The surface that the nanobody covered was mostly helical, with a stretch of strand alongside, and it mixed nonpolar side chains with charged ones. It belonged to a DUF4351 domain-containing protein from an unclassified Alkalinema. All structures and changes in binding described here were computed predictions, not experimental observations.

Target sequence, possibly one domain of the protein: MKKPTFASQEAWTQAEILMQPVFIRLIDNLRKSLETSDWKGDYRETLVWADEVSEADKSRFDLLQQELKATRSVDRILELEDVLAELPTPEVIYELHLSHGDQVVIWDLWDLCYRICFREVDAVDRATNPSPGSTDASDRVNNTLVEVDTTLLEESEVDWITLDEKTKRILQEMFAQLPSVP

Starting nanobody: DVQLVESGGGLVQPGGSLRLSCAASGRLSRNRIDGWFRQAPGKAREFVVAINRDNIFRDAVSLEGRFTISRDNAKNTVYLQINSLRPEDTAVYYCASLFGGDLLSLYEEDSYQYWGQGTLVTVSS

Backbone model:
């Protein structure tokens, strides 16, 4: 997953404010959409490790994480959290695997979060007044800089209703694009 | 070993407000998610809102801004402020804690290990 490029510090700060709210609304709406869909959803996590992490540390993390998910003992949970905090921590990629009959479609949840968080910018949305000696304007016409969809914010706070409406719309579009099965 | 005790429920008029409290005792995970669920008569229990150290987790019920969660770590107490109460908010409200979970389990009530007894909120119609 590629990290987006932001036009300003303000844009970066706004994206930080929005990314977890976006993920929250996405997961809730996906859960509800799947209840009424003919497609079956299966969430999968893929761990991405830094190159320097040993195979032993990866294996130990996996075993401890599995035990953490299975145990109901408070003392054991707290012990496992302390041990896991001393191990290298992977990045997590979340995928939704949709199936219907023989068809499988895979959605990357972080890509969906970015689609919700950012404005879609036309390919021709570039500086319309290129200055003499401009070094970068034409390249940026063909590469999209991301801008936060500021309609999702009201006075620097999340507009949860607008966010939820956008999330639902994008998911409706994505479910409509799924292959039809006779 | 972990005990959650809700308080603050009661009978209110439409448009009124209530503040629910959930006092936690025992040894608590610093990475826990504390949440509120509610169960209206004849309906399944549903997620309302949750909080951890860094984030507030919302669903459609909490989106209108009528539900505000906060946590006082010094008192080990989680609060739910409910404003502009409507008859459809009538429910038993439960606090719950999720230790050692991930983002995909936060909406699943079966993932929460610790539950309070529930406190009844009745909004007259």
């Amino acid at each position: 997953m590629k990290k987006p490029t932001f036009a300003s510090q303000e844009a970066w700060t706004q994206a930080e404010i929005l990314m977890q709210p976006v993920f929250i609304r996405l997961i809730d709406n996906l859960r509800k959409s799947l209840e009424t869909s003919d497609w079956k959803g299966d969430y999968r996590e893929t761990l991405v490790w830094a190159d320097e992490v040993s195979e032993a540390d990866k294996s130990r993390f996996d075993l401890l994480q599995q035990e953490l998910k299975a145990t109901r003992s408070v003392d054991r949970i707290l012990e496992l959290e302390d041990v896991l905090a001393e191990l290298p921590t992977p990045e997590v990629i979340y995928e939704l695997h949709l199936s219907h009959g023989d068809q499988v479609v895979i959605w990357d949840l972080w890509d969906l979060c970015y689609r919700i968080c950012f404005r879609e910018v036309d390919a021709v949305d570039r500086a319309t007044n290129p200055s003499p000696g401009s070094t970068d304007a034409s390249d940026r016409v063909n590469n999209t800089l991301v801008e936060v969809d500021t309609t999702l914010l009201e006075e620097s706070e999340v507009d949860w209703i607008t966010l939820d409406e956008k999330t639902k719309r994008i998911l409706q579009e994505m479910f409509a694009q799924l292959p039809s099965v006779p | 070993d972990v005990q959650l005790v809700e308080s603050g429920g009661g009978l209110v008029q439409p448009g009124g407000s209530l503040r629910l409290s959930c006092a936690a005792s025992g040894r608590l995970s610093r990475n826990r998610i504390d949440g509120w669920f509610r169960q209206a008569p004849g309906k399944a229990r549903e997620f309302v809102v949750a909080i951890n150290r860094d984030n507030i987790f919302r669903d459609a019920v909490s989106l209108e801004g009528r539900f505000t969660i906060s946590r006082d770590n010094a008192k080990n107490t989680v609060y739910l402020q409910i404003n502009s109460l409507r008859p459809e908010d009538t429910a038993v409200y439960y606090c719950a804690s999720l230790f050692g979970g991930d983002l995909l389990s936060l909406y699943e009530e079966d993932s929460y290990q610790y539950w309070g007894q529930g406190t009844l909120v009745t909004v007259s119609s």

Residues are numbered sequentially along each chain, not by an antibody scheme. In each round, a script made swaps in the incumbent, the best design so far, and the result was compared with it.

## Round 1: positions 59 and 103

Asp59Asn/Leu103Arg was predicted to be deleterious, and the starting design stayed. In CDR2, Asn59 removed a like-charge pairing with target Asp28 but made only glancing contact. In CDR3, Arg103 lay against target Phe23, as leucine had, and added a hydrogen bond to target Gln20. Placing a charge beside an aromatic ring may have cost more than these changes returned, though binder Val2 also lost contact with target Val74.

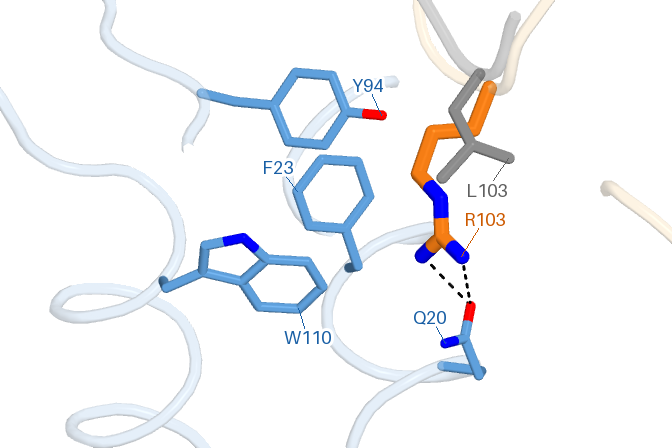
Leu103Arg, with the old side chain in gray, the new in orange, and target Gln20, Phe23, Tyr94 and Trp110 in blue. These views use one predicted model apiece and draw its polar contacts as dashes; the text follows the consensus of the predictions, so the two can differ.

## Round 2: positions 59 and 103

With Asp59Glu/Leu103Ser, the modelled interaction got far weaker, and the pair was dropped. Neither new residue kept a steady contact, and the nanobody adopted a different pose. Small, polar serine probably could not replace leucine against target Phe23, but its effect was not separated from that of glutamate.

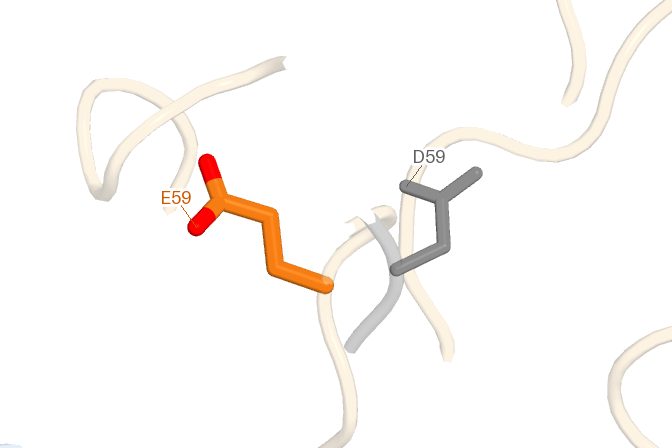
Asp59Glu, with the old binder laid onto the new pose and no target residue near enough to draw.

## Round 3: positions 58, 98 and 107

Arg58Pro/Leu98Gln/Tyr107Phe was expected to help and became the incumbent. Pro58 preserved arginine's backbone hydrogen bond to target Arg25 and its contact with target Trp160. Position 98 had no steady partner before or after. In CDR3, Phe107 kept tyrosine's contacts with target Ile27, Asp28 and Arg31 and added Ile24, which binder Leu103 now also reached. Losing the hydroxyl may have let the ring settle better on this helix, although no swap was tested alone.

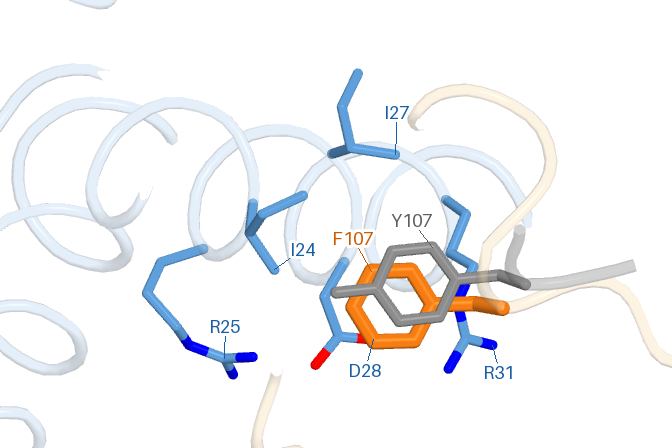
Tyr107Phe beside target Ile24, Arg25, Ile27, Asp28 and Arg31.

## Round 4: positions 55 and 57

Asn55Asp/Phe57Tyr was predicted to be neutral and was not kept. Both CDR2 replacements did what their predecessors had done: Asp55 hydrogen-bonded to target Gln20, and Tyr57 rested on target Gln20 and Ile24. Similar shapes apparently sufficed.

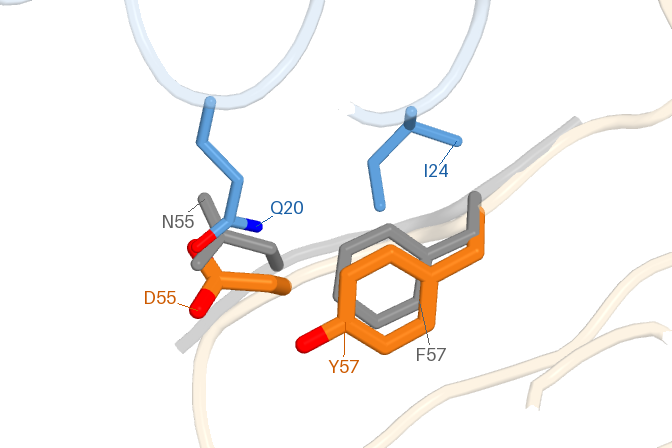
Phe57Tyr and Asn55Asp with target Gln20 and Ile24.

## Round 5: positions 28 and 114

Leu28Ile/Tyr114Asp left the modelled interaction about the same, so the incumbent stood. In CDR1, either residue at 28 only brushed the target. Asp114 gave up tyrosine's contact with target Val74, while hydrogen bonding to target Glu81 passed from binder Ser29 to Asn31 and the Arg30 backbone. Either the tyrosine contact mattered little or the rearrangement offset its loss.

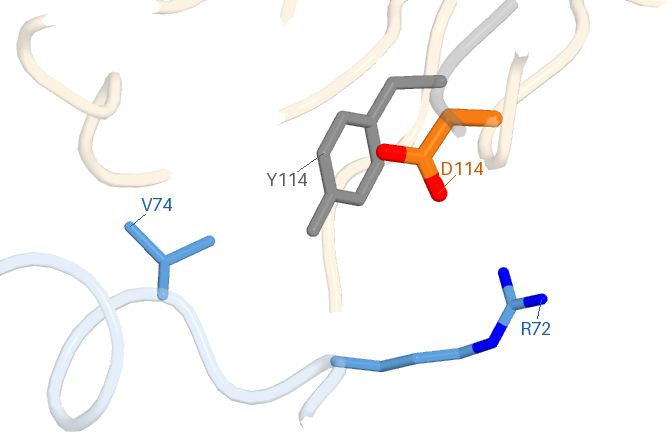
Tyr114Asp near target Arg72 and Val74.

## Round 6: positions 56 and 100

Ile56Val/Gly100Val was predicted to be beneficial, and both swaps were carried forward. Position 56 still only grazed target Trp160. In CDR3, glycine had scarcely met target Glu81, whereas Val100 nestled against target Leu68 and Ile77. Binder Phe99 lost its own contact with Ile77, and binder Tyr114 gained a hydrogen bond to the backbone of target Arg72. Covering nonpolar surface with a new side chain was the likeliest source of the gain.

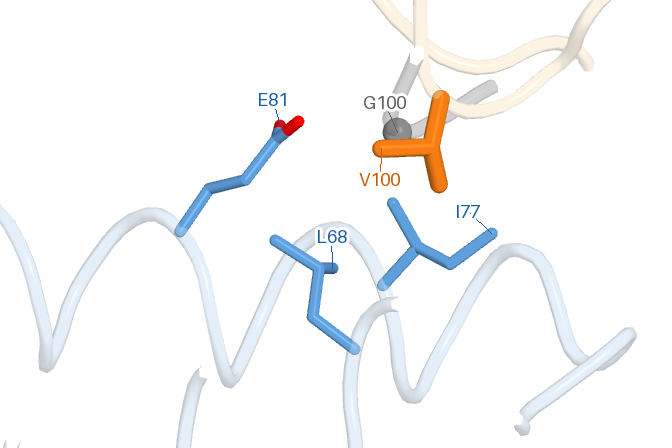
Gly100Val with target Leu68, Ile77 and Glu81.

## Round 7: positions 31 and 55

Asn31His/Asn55Lys was expected to hurt and was discarded. His31 still touched target Glu81 but lacked asparagine's hydrogen bond to it. Asn55 had hydrogen-bonded to target Gln20 and leaned on Pro21, while lysine merely skimmed Gln20. The short amides seemed better placed to meet these polar partners.

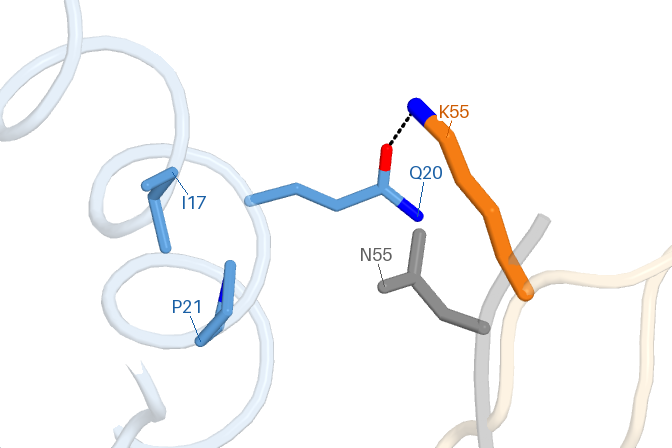
Asn55Lys near target Ile17, Gln20 and Pro21.

## Round 8: positions 28 and 104

After Leu28Met/Leu104Trp, the modelled interaction got weaker, and the incumbent remained. Met28 lost an already faint contact with target Val74. In CDR3, Leu104 had sat among target Ile27, Tyr43 and Tyr94; tryptophan kept these and also reached target Phe23 and Leu109. The added contacts did not explain the decline, though the bulky ring may have fitted with strain.

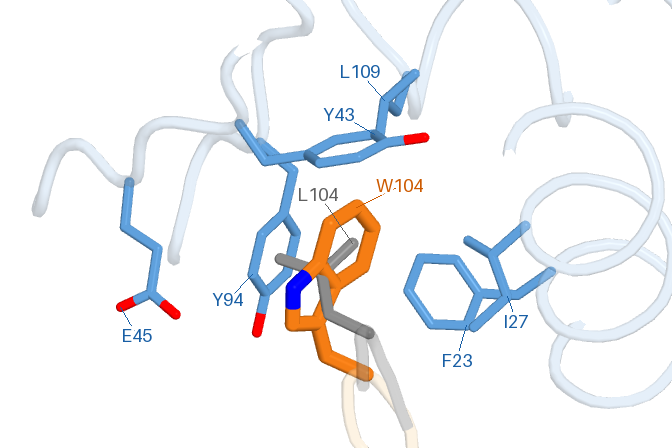
Leu104Trp among target Phe23, Ile27, Tyr43, Glu45, Tyr94 and Leu109.

## Round 9: positions 28 and 107

Leu28Ile/Phe107Ile was predicted to be strongly deleterious and was rejected. Ile28 remained marginal. Ile107 retained target Ile27, Asp28 and Arg31 but lost Ile24, and binder Val100 shifted from target Ile77 to Lys69. Because Leu28Ile had been part of a neutral pair in round 5, suspicion fell on position 107, where a branched side chain probably covered the helix less well than a flat ring.

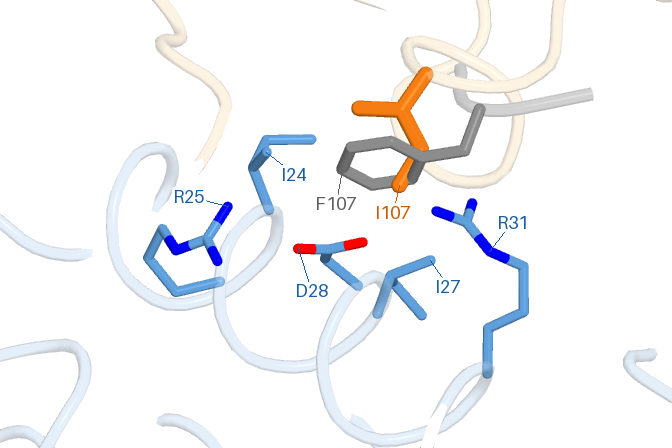
Phe107Ile beside target Ile24, Arg25, Ile27, Asp28 and Arg31.

## Round 10: positions 27 and 104

Arg27Thr/Leu104Phe weakened the modelled interaction and was set aside. In CDR1, Arg27 had formed a salt bridge with target Asp75 and lain across Val74 and Leu78; threonine kept only Val74. Phe104 added target Phe23 to leucine's contacts, while binder Val100 lost target Ile77. The missing salt bridge, the extra bulk at 104, or both could have been responsible.

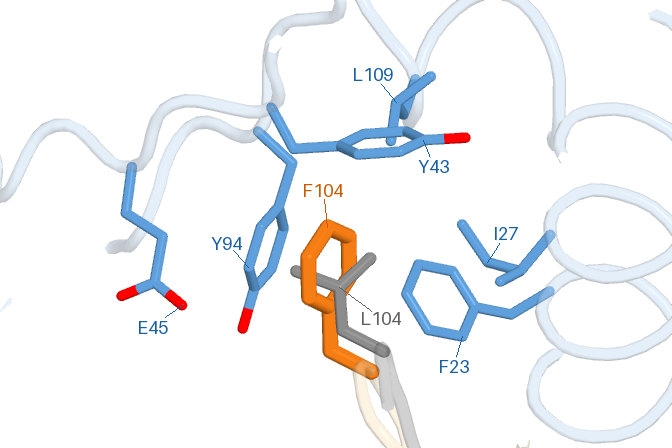
Leu104Phe among target Phe23, Ile27, Tyr43, Glu45, Tyr94 and Leu109.

## Round 11: positions 104 and 107

Leu104Ile/Phe107Leu was expected to hurt, leaving the incumbent in place. Ile104 held target Tyr43 and Tyr94 but not Ile27. Leu107 touched only target Asp28, giving up Ile24, Ile27 and Arg31. A new salt bridge between binder Glu108 and target Arg31 apparently did not repay the lost nonpolar packing.

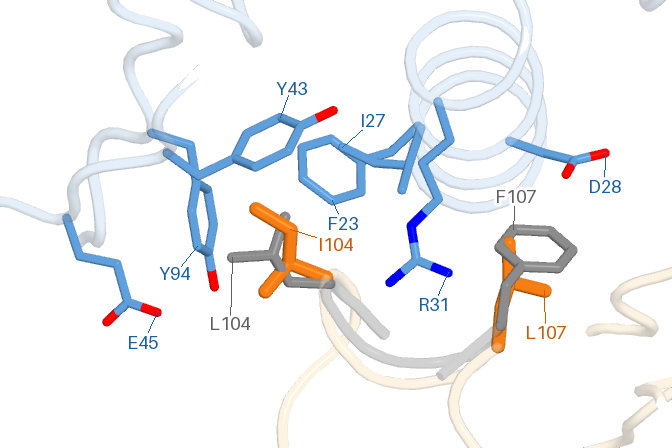
Leu104Ile and Phe107Leu with target Phe23, Ile27, Asp28, Arg31, Tyr43, Glu45 and Tyr94.

## Round 12: positions 28 and 55

Leu28Thr/Asn55Leu was predicted to be deleterious and was not adopted. Position 28 stayed at the fringe. Leucine, similar in size to asparagine but without its amide, touched target Gln20 with no hydrogen bond and lost Pro21. Binder Leu103 also parted from target Phe23. Together with rounds 4 and 7, this suggested that position 55 needed a short hydrogen-bonding side chain.

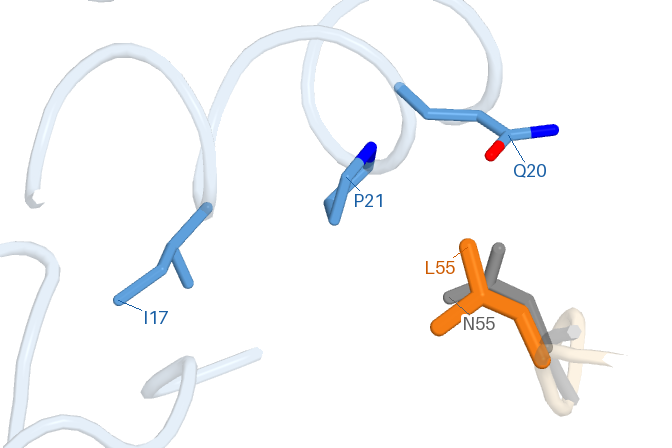
Asn55Leu near target Ile17, Gln20 and Pro21.

## Round 13: positions 54, 99 and 103

With Asp54Tyr/Phe99Leu/Leu103Phe, the modelled interaction got weaker, and the swaps were dropped. Tyr54 lost aspartate's slight contact with target Gln20. Leu99 exchanged target Val74 for Arg72 and Ile77, while Phe103 met target Gln20, Phe23 and Ile24, just as leucine had. These contacts offered no clear cause.

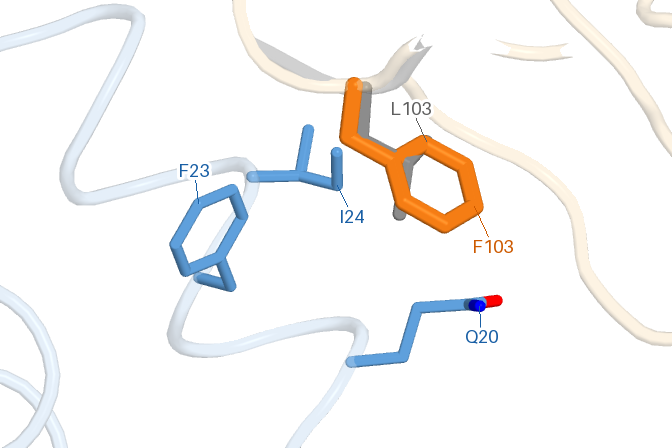
Leu103Phe against target Gln20, Phe23 and Ile24.

## Round 14: positions 55 and 104

Asn55Leu/Leu104His was expected to hurt severely and was discarded. Leu55 again lost the hydrogen bond to target Gln20 and the contact with Pro21. His104 kept target Ile27 and Tyr43 but lost Tyr94. The decline exceeded that of round 12, which shared Asn55Leu, suggesting that a polar ring was poorly suited to the largely nonpolar site around 104.

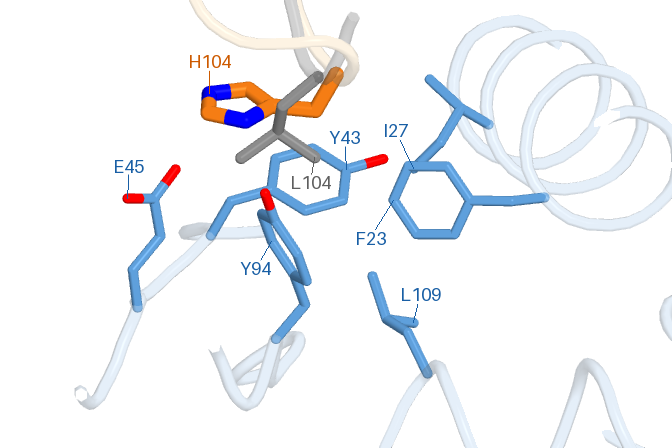
Leu104His among target Phe23, Ile27, Tyr43, Glu45, Tyr94 and Leu109.

## Round 15: positions 99 and 113

Phe99Leu/Gln113Asp made the modelled interaction stronger and became the incumbent. Phenylalanine had rested on target Val74; Leu99 kept that contact and added Arg72 and Ile77. Asp113 turned glutamine's simple contact with target Arg72 into a salt bridge, although binder Tyr114 lost its hydrogen bond to that residue's backbone. Charge pairing and broader packing may both have contributed. Phe99Leu had also appeared in the unfavorable round 13, so its own effect remained uncertain.

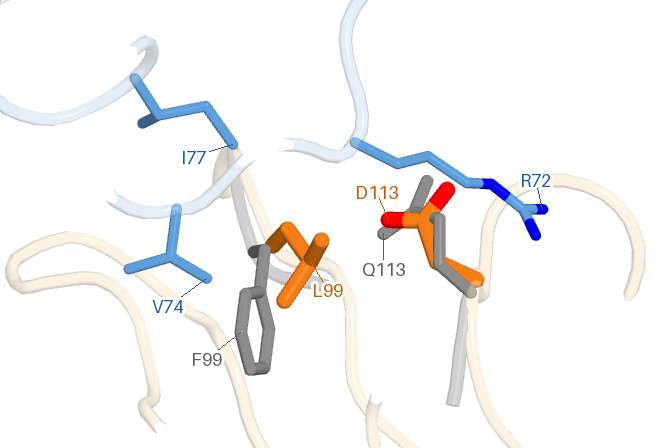
Phe99Leu and Gln113Asp with target Arg72, Val74 and Ile77.

## The resulting design

The best design overall carried Ile56Val/Arg58Pro/Leu98Gln/Phe99Leu/Gly100Val/Tyr107Phe/Gln113Asp. Its modelled interaction was far stronger than that of the start, and its interface was predicted with confidence.

Final nanobody: DVQLVESGGGLVQPGGSLRLSCAASGRLSRNRIDGWFRQAPGKAREFVVAINRDNVFPDAVSLEGRFTISRDNAKNTVYLQINSLRPEDTAVYYCASQLVGDLLSLFEEDSYDYWGQGTLVTVSS

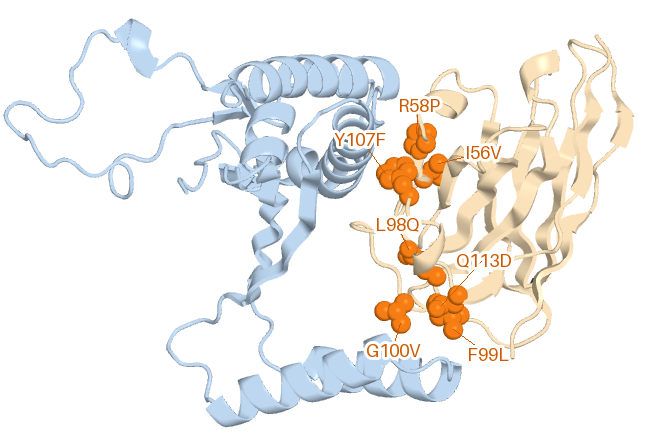
The whole final complex, with the target in pale blue, the binder in pale orange and side chains that differ from the start as orange spheres.

## What the target wanted

The predictions favored a CDR3 with nonpolar side chains of particular shapes. On one patch, these were leucine at 103 against target Phe23 and Ile24, leucine at 104 among target Ile27, Tyr43 and Tyr94, and phenylalanine at 107 along the target helix from Ile24 to Arg31. On the other, binder Leu99 and Val100 together covered target Leu68, Val74 and Ile77. CDR2 added a ring at 57 against target Ile24 and proline at 58 against target Trp160.

Around these patches, the predictions favored matched polar partners: binder Arg27 with target Asp75, binder Asn31 with target Glu81, asparagine or aspartate at 55 with target Gln20, and binder Asp113 with target Arg72.

They disfavored designs with a ring or isoleucine at 104, an aliphatic residue at 107, arginine, serine or phenylalanine at 103, or leucine or lysine at 55. Since swaps always came in groups, each of these preferences remained an inference.